User: The target is acireductone dioxygenase from Gallaecimonas: MTILTLCSENGIELGSWTDSAVIGEKLAAVGIDYQHLATRPLDDLSPEAVMACYQDAIANWQQQGGYQSVDVVSLQPDNPNAGELRRKFLDEHIHSEDEVRFFAAGSGIFYLHLNHHVYALTCTQGDFLSVPAGTRHWFDMGLEPYFVAVRLFTNPDGWVAQHTGDPVASNFIDAA
The starting nanobody, numbered sequentially like the target: EVQLVESGGGLVQAGGSLRLSCVASGITIRSRVMAWYRQPPGNERDWVATIDLLNTLYADSVKGRFTVSRDNAKNTLYLQMNSLEPEDTATYYCWDFLFQIWGQGTLVTVSS

A model of the two together, with the target as the first chain:
């Protein structure tokens, strides 16, 4: 179930919402485009199979948004690199390009550090969000990660994460 | 541990060719988004080329001269560099998008 939680930078919950329209309004107010889209059955969670399954949707997103490249992240709880990936994703960073993330399966918590607050979005299957360039964020996949995400960027040059050095994410590490 | 190790750099005359290699360990490179960057002396790293599952993308300055490819059996990413110019002189780095990691780099010097 998708949940948006507004928090202080110290991790104190200030409000939470589960209605997709309300979530969209709250995120739009801080410049984040959010939608809940229909999903398709996936028997094979490999990047190749996910790309094939969503081929037309991906092509349409690329055409409408000018996204030049696509990545598929598919993680299962038994992935030997899960711990290293979690540590890398937990550190606050920005990108110099706009990015889109679509969750085809599973869940994780996407944190947005905006206007001296933290917006924690528990993303689930069907969640689609566009994050503007320069938005401070991190992602917690949890200790037993399970998710499939399609990610799109406008310019591959902007895919290198720029870490902010702000330790704010440490106030949220146990939420997943 | 995930590691990327570049090799194949060296001194080459303008108009020449080199092929750079990036051997990955701790991950398989198949279906991954990976890239080549370069850092000219005294400058910031510049993007050179990206390979994803379906496509290759190139900076305008290298289009038609450089080709990125991968050999899944050897777990190796390649950068074939043709028609080299002195402006291509740089340390070349292999990069993996998911892990946000760099290799140590390999120096390419193009003499006029």
């Amino acid at each position: 179930m998708t949940i948006l939680t507004l928090c202080s930078e110290n991790g104190i919950e200030l409000g939470s919402w589960t209605d997709s329209a309300v979530i969209g309004e709250k995120l739009a107010a801080v410049g984040i485009d959010y939608q809940h889209l229909a999903t398709r059955p996936l028997d094979d969670l490999s990047p190749e199979a996910v790309m094939a399954c969503y081929q037309d949707a991906i092509a349409n997103w690329q055409q409408q948004g000018g996204y030049q490249s696509v990545d598929v992240v598919s993680l299962q709880p038994d992935n030997p690199n899960a711990g290293e990936l979690r540590r890398k994703f937990l550190d606050e960073h920005i990108h110099s390009e706009d990015e889109v993330r679509f969750f085809a399966a599973g869940s994780g918590i996407f944190y947005l550090h905006l206007n001296h607050h933290v917006y924690a979005l528990t993303c689930t299957q069907g969640d689609f969000l566009s994050v503007p360039a320069g938005t401070r964020h991190w992602f917690d996949m949890g200790l037993e990660p399970y998710f499939v995400a399609v990610r799109l960027f406008t310019n591959p040059d902007g895919w290198v994460a720029q870490h902010t050095g702000d330790p704010v994410a440490s106030n949220f590490i146990d939420a997943a | 541990e995930v590691q990327l190790v570049e090799s194949g750099g060296g001194l080459v005359q303008a108009g020449g060719s080199l092929r750079l290699s990036c051997v990955a360990s701790g991950i398989t490179i198949r279906s991954r988004v990976m890239a080549w960057y370069r850092q000219p002396p005294g400058n910031e790293r510049d993007w050179v080329a990206t390979i994803d599952l379906l496509n290759t993308l190139y900076a305008d300055s290298v289009k038609g001269r450089f080709t990125v490819s991968r050999d899944n059996a050897k777990n190796t990413l390649y950068l074939q560099m043709n028609s080299l110019e002195p402006e291509d002189t740089a340390t070349y780095y292999c990069w993996d998008f998911l892990f946000q990691i760099w290799g140590q780099g390999t120096l390419v010097t193009v003499s006029s």
All structures and binding effects here are computed predictions rather than measurements.

Does p.Asp52Ser in the binder's CDR2 weaken or strengthen predicted binding?

Expert: It weakens it greatly. Asp52 hydrogen-bonds to target Ser69, and the serine candidate has no reliable pose. Serine may be too short to keep that bond.

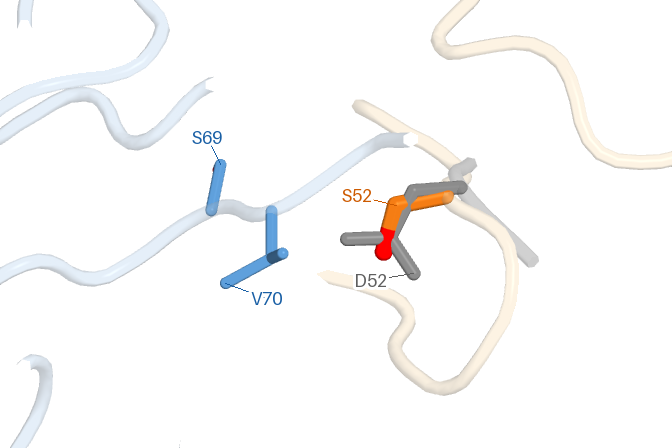
The p.Asp52Ser site beside target Ser69 and Val70, with the old side chain gray, the new orange and target residues blue. Throughout, dashed lines are the polar contacts of just the one model drawn; the text goes by what most predictions agree on, which may be fewer bonds.

User: Is predicted binding lower or higher after p.Phe97Tyr in CDR3?

Expert: Much lower. Phe97 rests against target Asp71, Arg151, Phe153 and Trp159, while tyrosine yields no dependable pose. Its added hydroxyl may not fit among them.

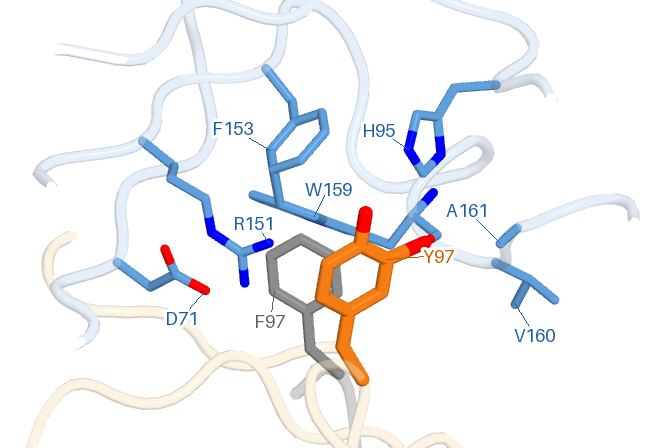
The p.Phe97Tyr site with target Asp71, Arg151, Phe153 and Trp159.

User: Is the CDR3 candidate p.Phe99Pro expected to hold the target more tightly?

Expert: Seemingly not; its modelled grip loosens sharply. Phe99 lies against target Asn81, Glu84 and Leu85, and its backbone hydrogen-bonds to Lys88. Proline removes the aromatic ring and constrains the backbone, and either could explain why no convincing pose emerges.

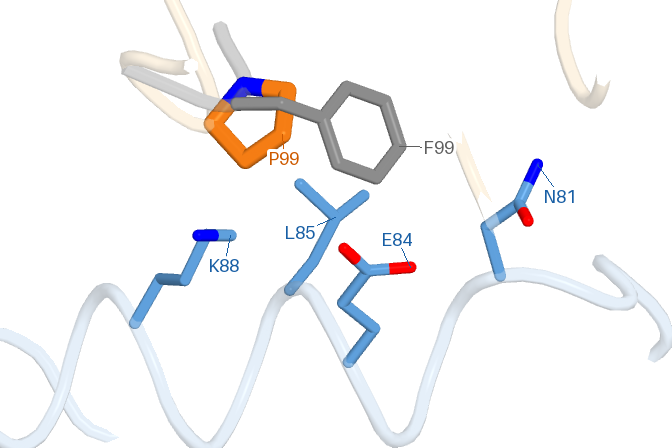
The p.Phe99Pro candidate laid onto the earlier pose, by target Asn81, Glu84, Leu85 and Lys88.

User: Is p.Phe99Ser worse at binding than the working design?

Expert: Yes, it is predicted to be far worse, again without a trustworthy pose. Serine leaves the backbone flexible, so losing the ring's packing is the likelier common cause. The starting sequence remains the working design.

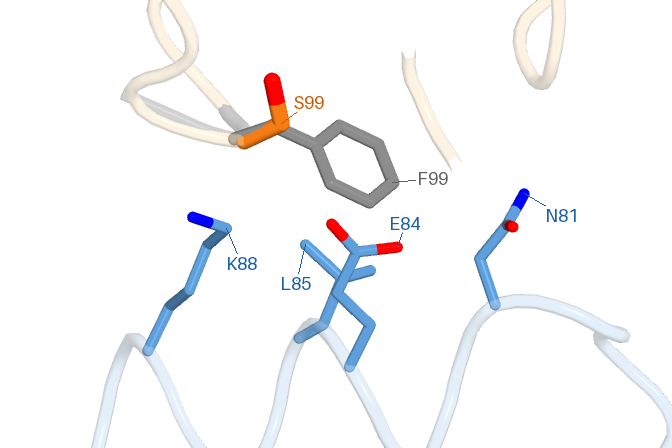
The p.Phe99Ser candidate laid onto the earlier pose, by target Asn81, Glu84, Leu85 and Lys88.

User: Does p.Arg32His in CDR1, together with p.Phe97Asn, weaken or strengthen the association?

Expert: It strengthens it greatly in the prediction, and both substitutions enter the working design. Asn97 gives up the ring's broad packing but still touches target Trp159 and hydrogen-bonds to Asp71, whose carboxylate suits an amide donor. Neither residue at binder position 32 makes steady contact. Elsewhere, binder Tyr37 gains a hydrogen bond to target Asp157, while binder Ser31 loses its bond to Glu48. This candidate cannot apportion the credit.

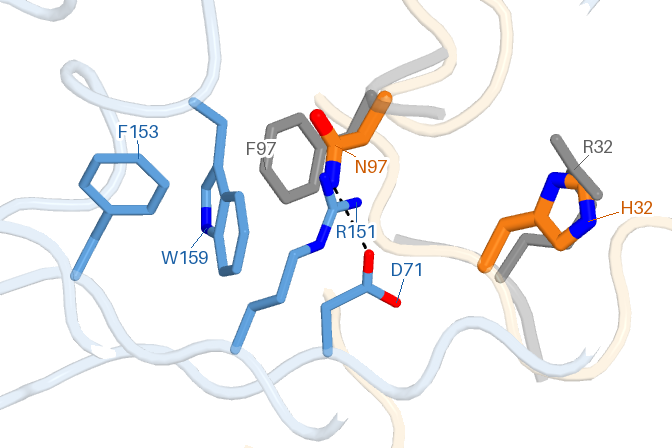
The p.Phe97Asn and p.Arg32His substitutions, with target Asp71, Arg151, Phe153 and Trp159.

User: Does p.Asn97Gln weaken or strengthen binding?

Expert: It weakens predicted binding greatly, leaving no credible pose. Glutamine keeps the amide but adds a methylene, perhaps overshooting the spot where asparagine meets target Asp71 and Trp159.

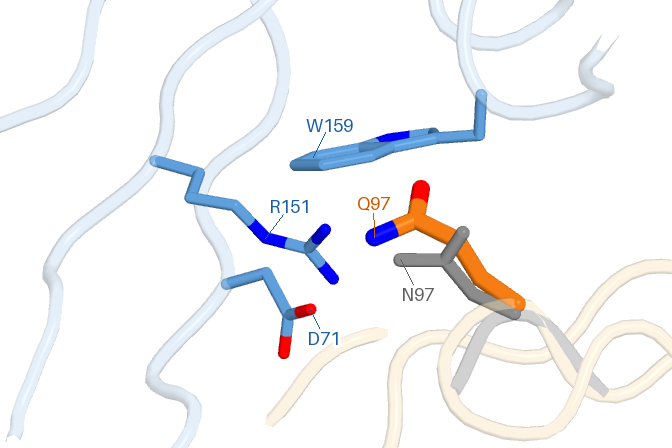
The p.Asn97Gln candidate laid onto the earlier pose, near target Asp71, Arg151 and Trp159.

User: Is binding lower or higher after p.Arg30Phe in CDR1 with p.Asp52Gln?

Expert: Much lower, as computed. Arg30 forms a salt bridge with target Glu48, which the uncharged phenylalanine only grazes. Gln52 keeps a hydrogen bond to target Ser69 but loses aspartate's packing and bonding with Val70. Either loss could matter.

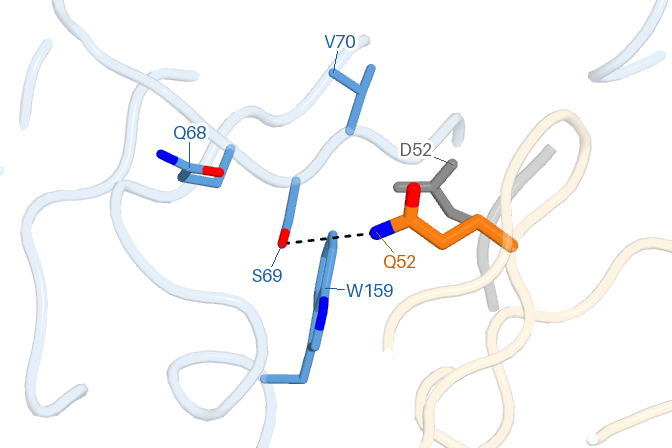
The p.Asp52Gln site with target Gln68, Ser69, Val70 and Trp159.

User: Does the candidate with p.Arg30Trp and p.Asn97Phe hold on more tightly?

Expert: Seemingly not; its predicted grip is far looser, with no settled pose. The new aromatic side chains cannot reproduce the salt bridge to target Glu48 or the hydrogen bond to Asp71. Phe97 is tolerated in the starting design, but the separate effects here are unknown.

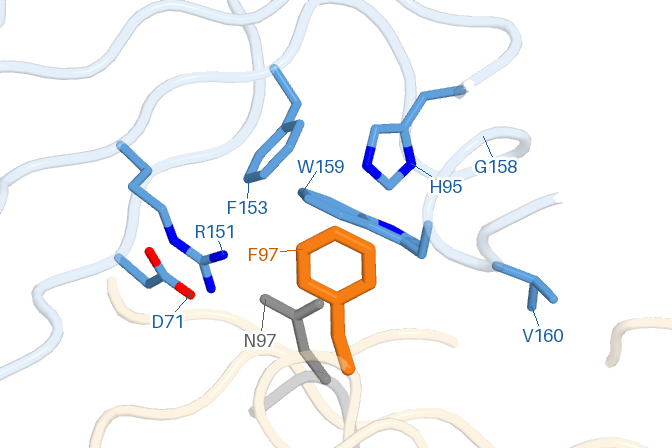
The p.Asn97Phe site with target Asp71, Arg151, Phe153 and Trp159.

User: Is p.Leu57His in CDR2 with p.Leu98Ala in CDR3 worse than the working design?

Expert: No, it is predicted to bind better, and both carry forward. Leu57 touches target Gln68, Ser69 and Pro156; histidine keeps Pro156, and its polar ring hydrogen-bonds to Ser69. Ala98 retains target Val73 but gives up Leu85 and Phe89. Binder Glu1 and Val2 gain backbone hydrogen bonds to target Asn81 and Glu84, suggesting that the binder settles differently. Neither substitution can be credited alone.

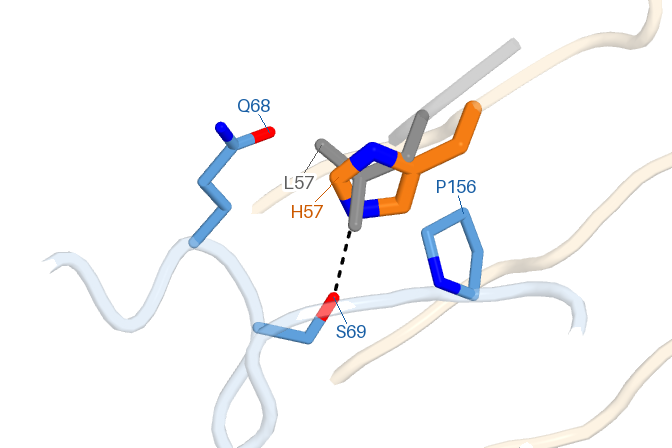
The p.Leu57His site with target Gln68, Ser69 and Pro156.

User: Does p.Ser31Val in CDR1 weaken or strengthen the association?

Expert: It weakens the modelled association greatly. Both residues touch target Pro47 and Val72 and pair backbone to backbone with Val72. Only serine adds a side-chain hydrogen bond to that backbone, so its hydroxyl probably helps anchor the loop.

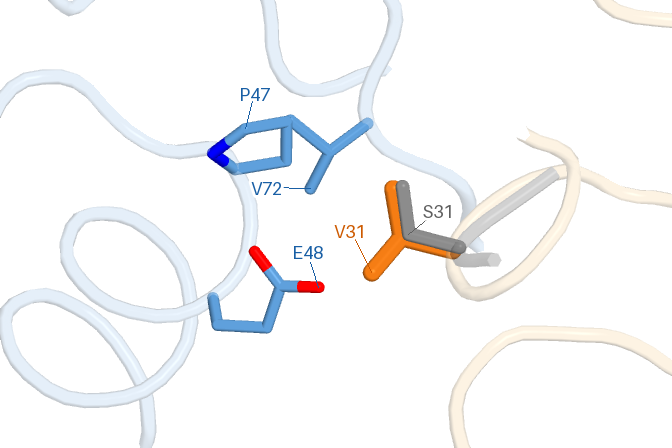
The p.Ser31Val site with target Pro47, Glu48 and Val72.

User: Does p.His32Ser weaken or strengthen binding?

Expert: It weakens predicted binding greatly. In the current working design, His32 leans on target Val73. Serine, apparently too small to replace it, only brushes Asp71 and Val72.

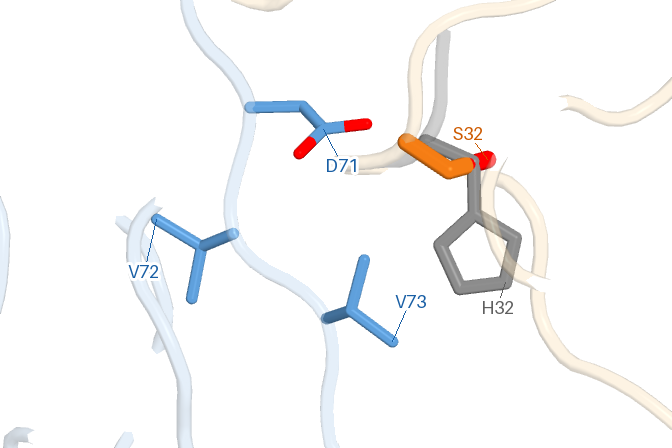
The p.His32Ser site with target Asp71, Val72 and Val73.

User: Is binding lower or higher after p.His32Tyr?

Expert: Much lower in the model. Tyrosine leaves target Val73 for Pro47 and Glu48, hydrogen-bonding to the latter. Binder Thr28 gains bonds to target Asn79, but the binder's N-terminus loses its hold on Asn81 and Glu84. The larger ring seems to rearrange the interface at a net cost.

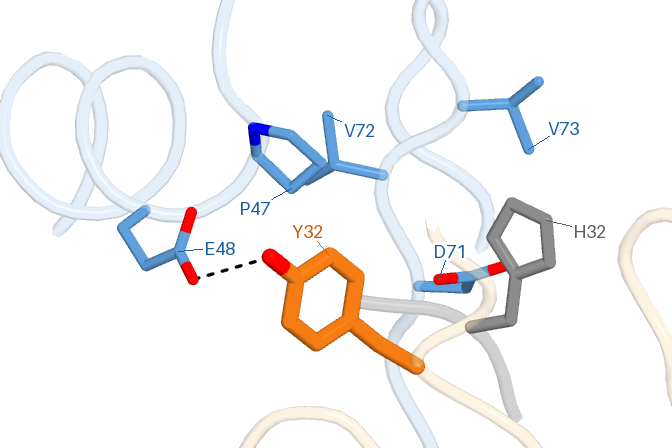
The p.His32Tyr site with target Pro47, Glu48, Asp71, Val72 and Val73.

User: Does the candidate with p.Ser31Gly and p.Phe99Tyr hold on more tightly?

Expert: Seemingly not; its predicted grip loosens. Gly31 keeps the backbone pairing with target Val72 but loses serine's packing and hydroxyl bond. Phe99 now sits against target Val73, Leu85 and Phe89; tyrosine keeps these and adds a hydrogen bond to the Ser74 backbone. The valine result makes the missing Ser31 hydroxyl a plausible cause, though it is not isolated here.

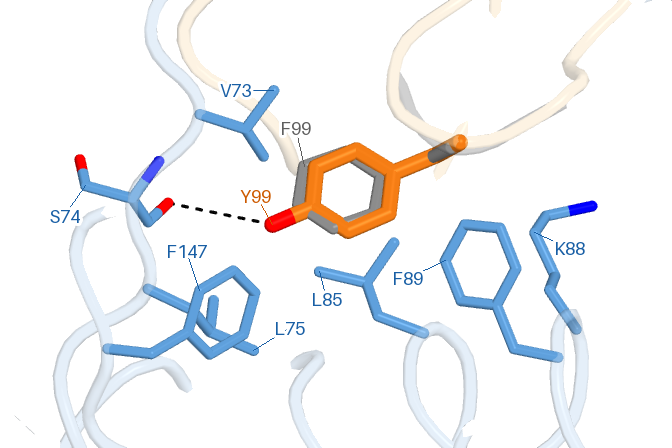
The p.Phe99Tyr site with target Val73, Ser74, Leu85 and Phe89.

User: Is p.His32Arg worse than the working design?

Expert: Yes, its predicted binding is far worse. Restoring the original arginine shows that histidine matters in this background. Both touch target Val73, and although binder Ser31 loses packing against Val72, the contacts do not explain so large a drop.

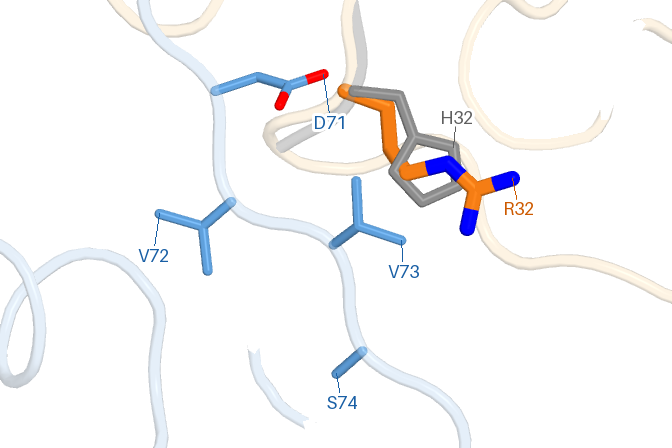
The p.His32Arg site with target Asp71, Val72, Val73 and Ser74.

User: Does p.Val33Ala in CDR1 weaken or strengthen the association?

Expert: It strengthens the computed association and joins the working design. Alanine keeps valine's backbone hydrogen bond to target Asp71 and its packing with Asp71 and Phe153, and also meets Trp159. The smaller side chain may allow a closer approach: binder Tyr37 gains a hydrogen bond to the target's Pro156 backbone, and the backbone of binder Asn97 bonds to Arg151. Binder His57, however, loses Ser69 and Pro156.

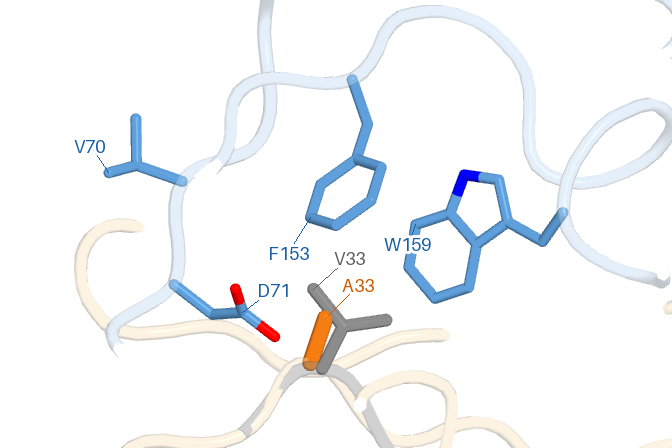
The p.Val33Ala site with target Val70, Asp71, Phe153 and Trp159.

User: Does p.Thr50Phe with p.Asp52Tyr, both in CDR2, weaken or strengthen binding?

Expert: It weakens predicted binding greatly, and no reliable pose remains. Thr50 fits against target Pro156 and Trp159, while Asp52 touches Val70 and hydrogen-bonds to Ser69. The aromatic rings may crowd this surface, though neither is tested alone.

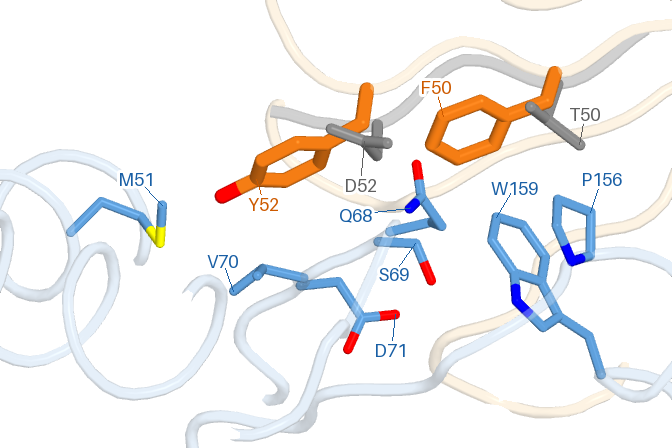
The p.Asp52Tyr and p.Thr50Phe substitutions with target Ser69, Val70, Pro156 and Trp159.

User: Which design comes out best overall?

Expert: The one carrying p.Arg32His, p.Val33Ala, p.Leu57His, p.Phe97Asn and p.Leu98Ala, predicted to bind far better than the start, with a confidently modelled interface: EVQLVESGGGLVQAGGSLRLSCVASGITIRSHAMAWYRQPPGNERDWVATIDLLNTHYADSVKGRFTVSRDNAKNTLYLQMNSLEPEDTATYYCWDNAFQIWGQGTLVTVSS

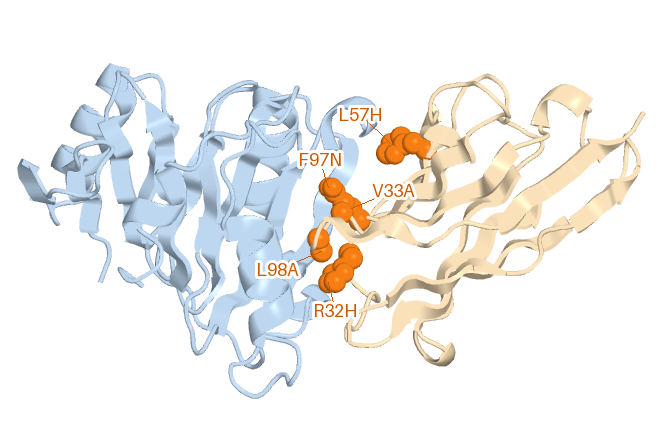
The final complex, with the target pale blue, the binder pale orange and side chains that differ from the start as orange spheres.

User: What does this target want from a binder?

Expert: The predictions favor compact side chains along the target strand from Ser69 to Val73. On the binder, that means Ser31 with its hydroxyl bonding to Val72, His32 against Val73, a small Ala33 beside Asp71, and Asp52 bonding to Ser69.

Around target Trp159, they favor binder Asn97, Trp95 and Thr50. They also favor an aromatic residue at binder position 99, against target Val73, Leu85 and Phe89, and a positive Arg30 facing Glu48, although Arg30 is only ever replaced alongside another substitution. His57 and Ala98 are supported only as a pair.

The predictions argue against removing the Ser31 hydroxyl or the ring at 99, replacing His32 or Asp52, placing glutamine or tyrosine at 97, and putting aromatic bulk at 50 and 52 together.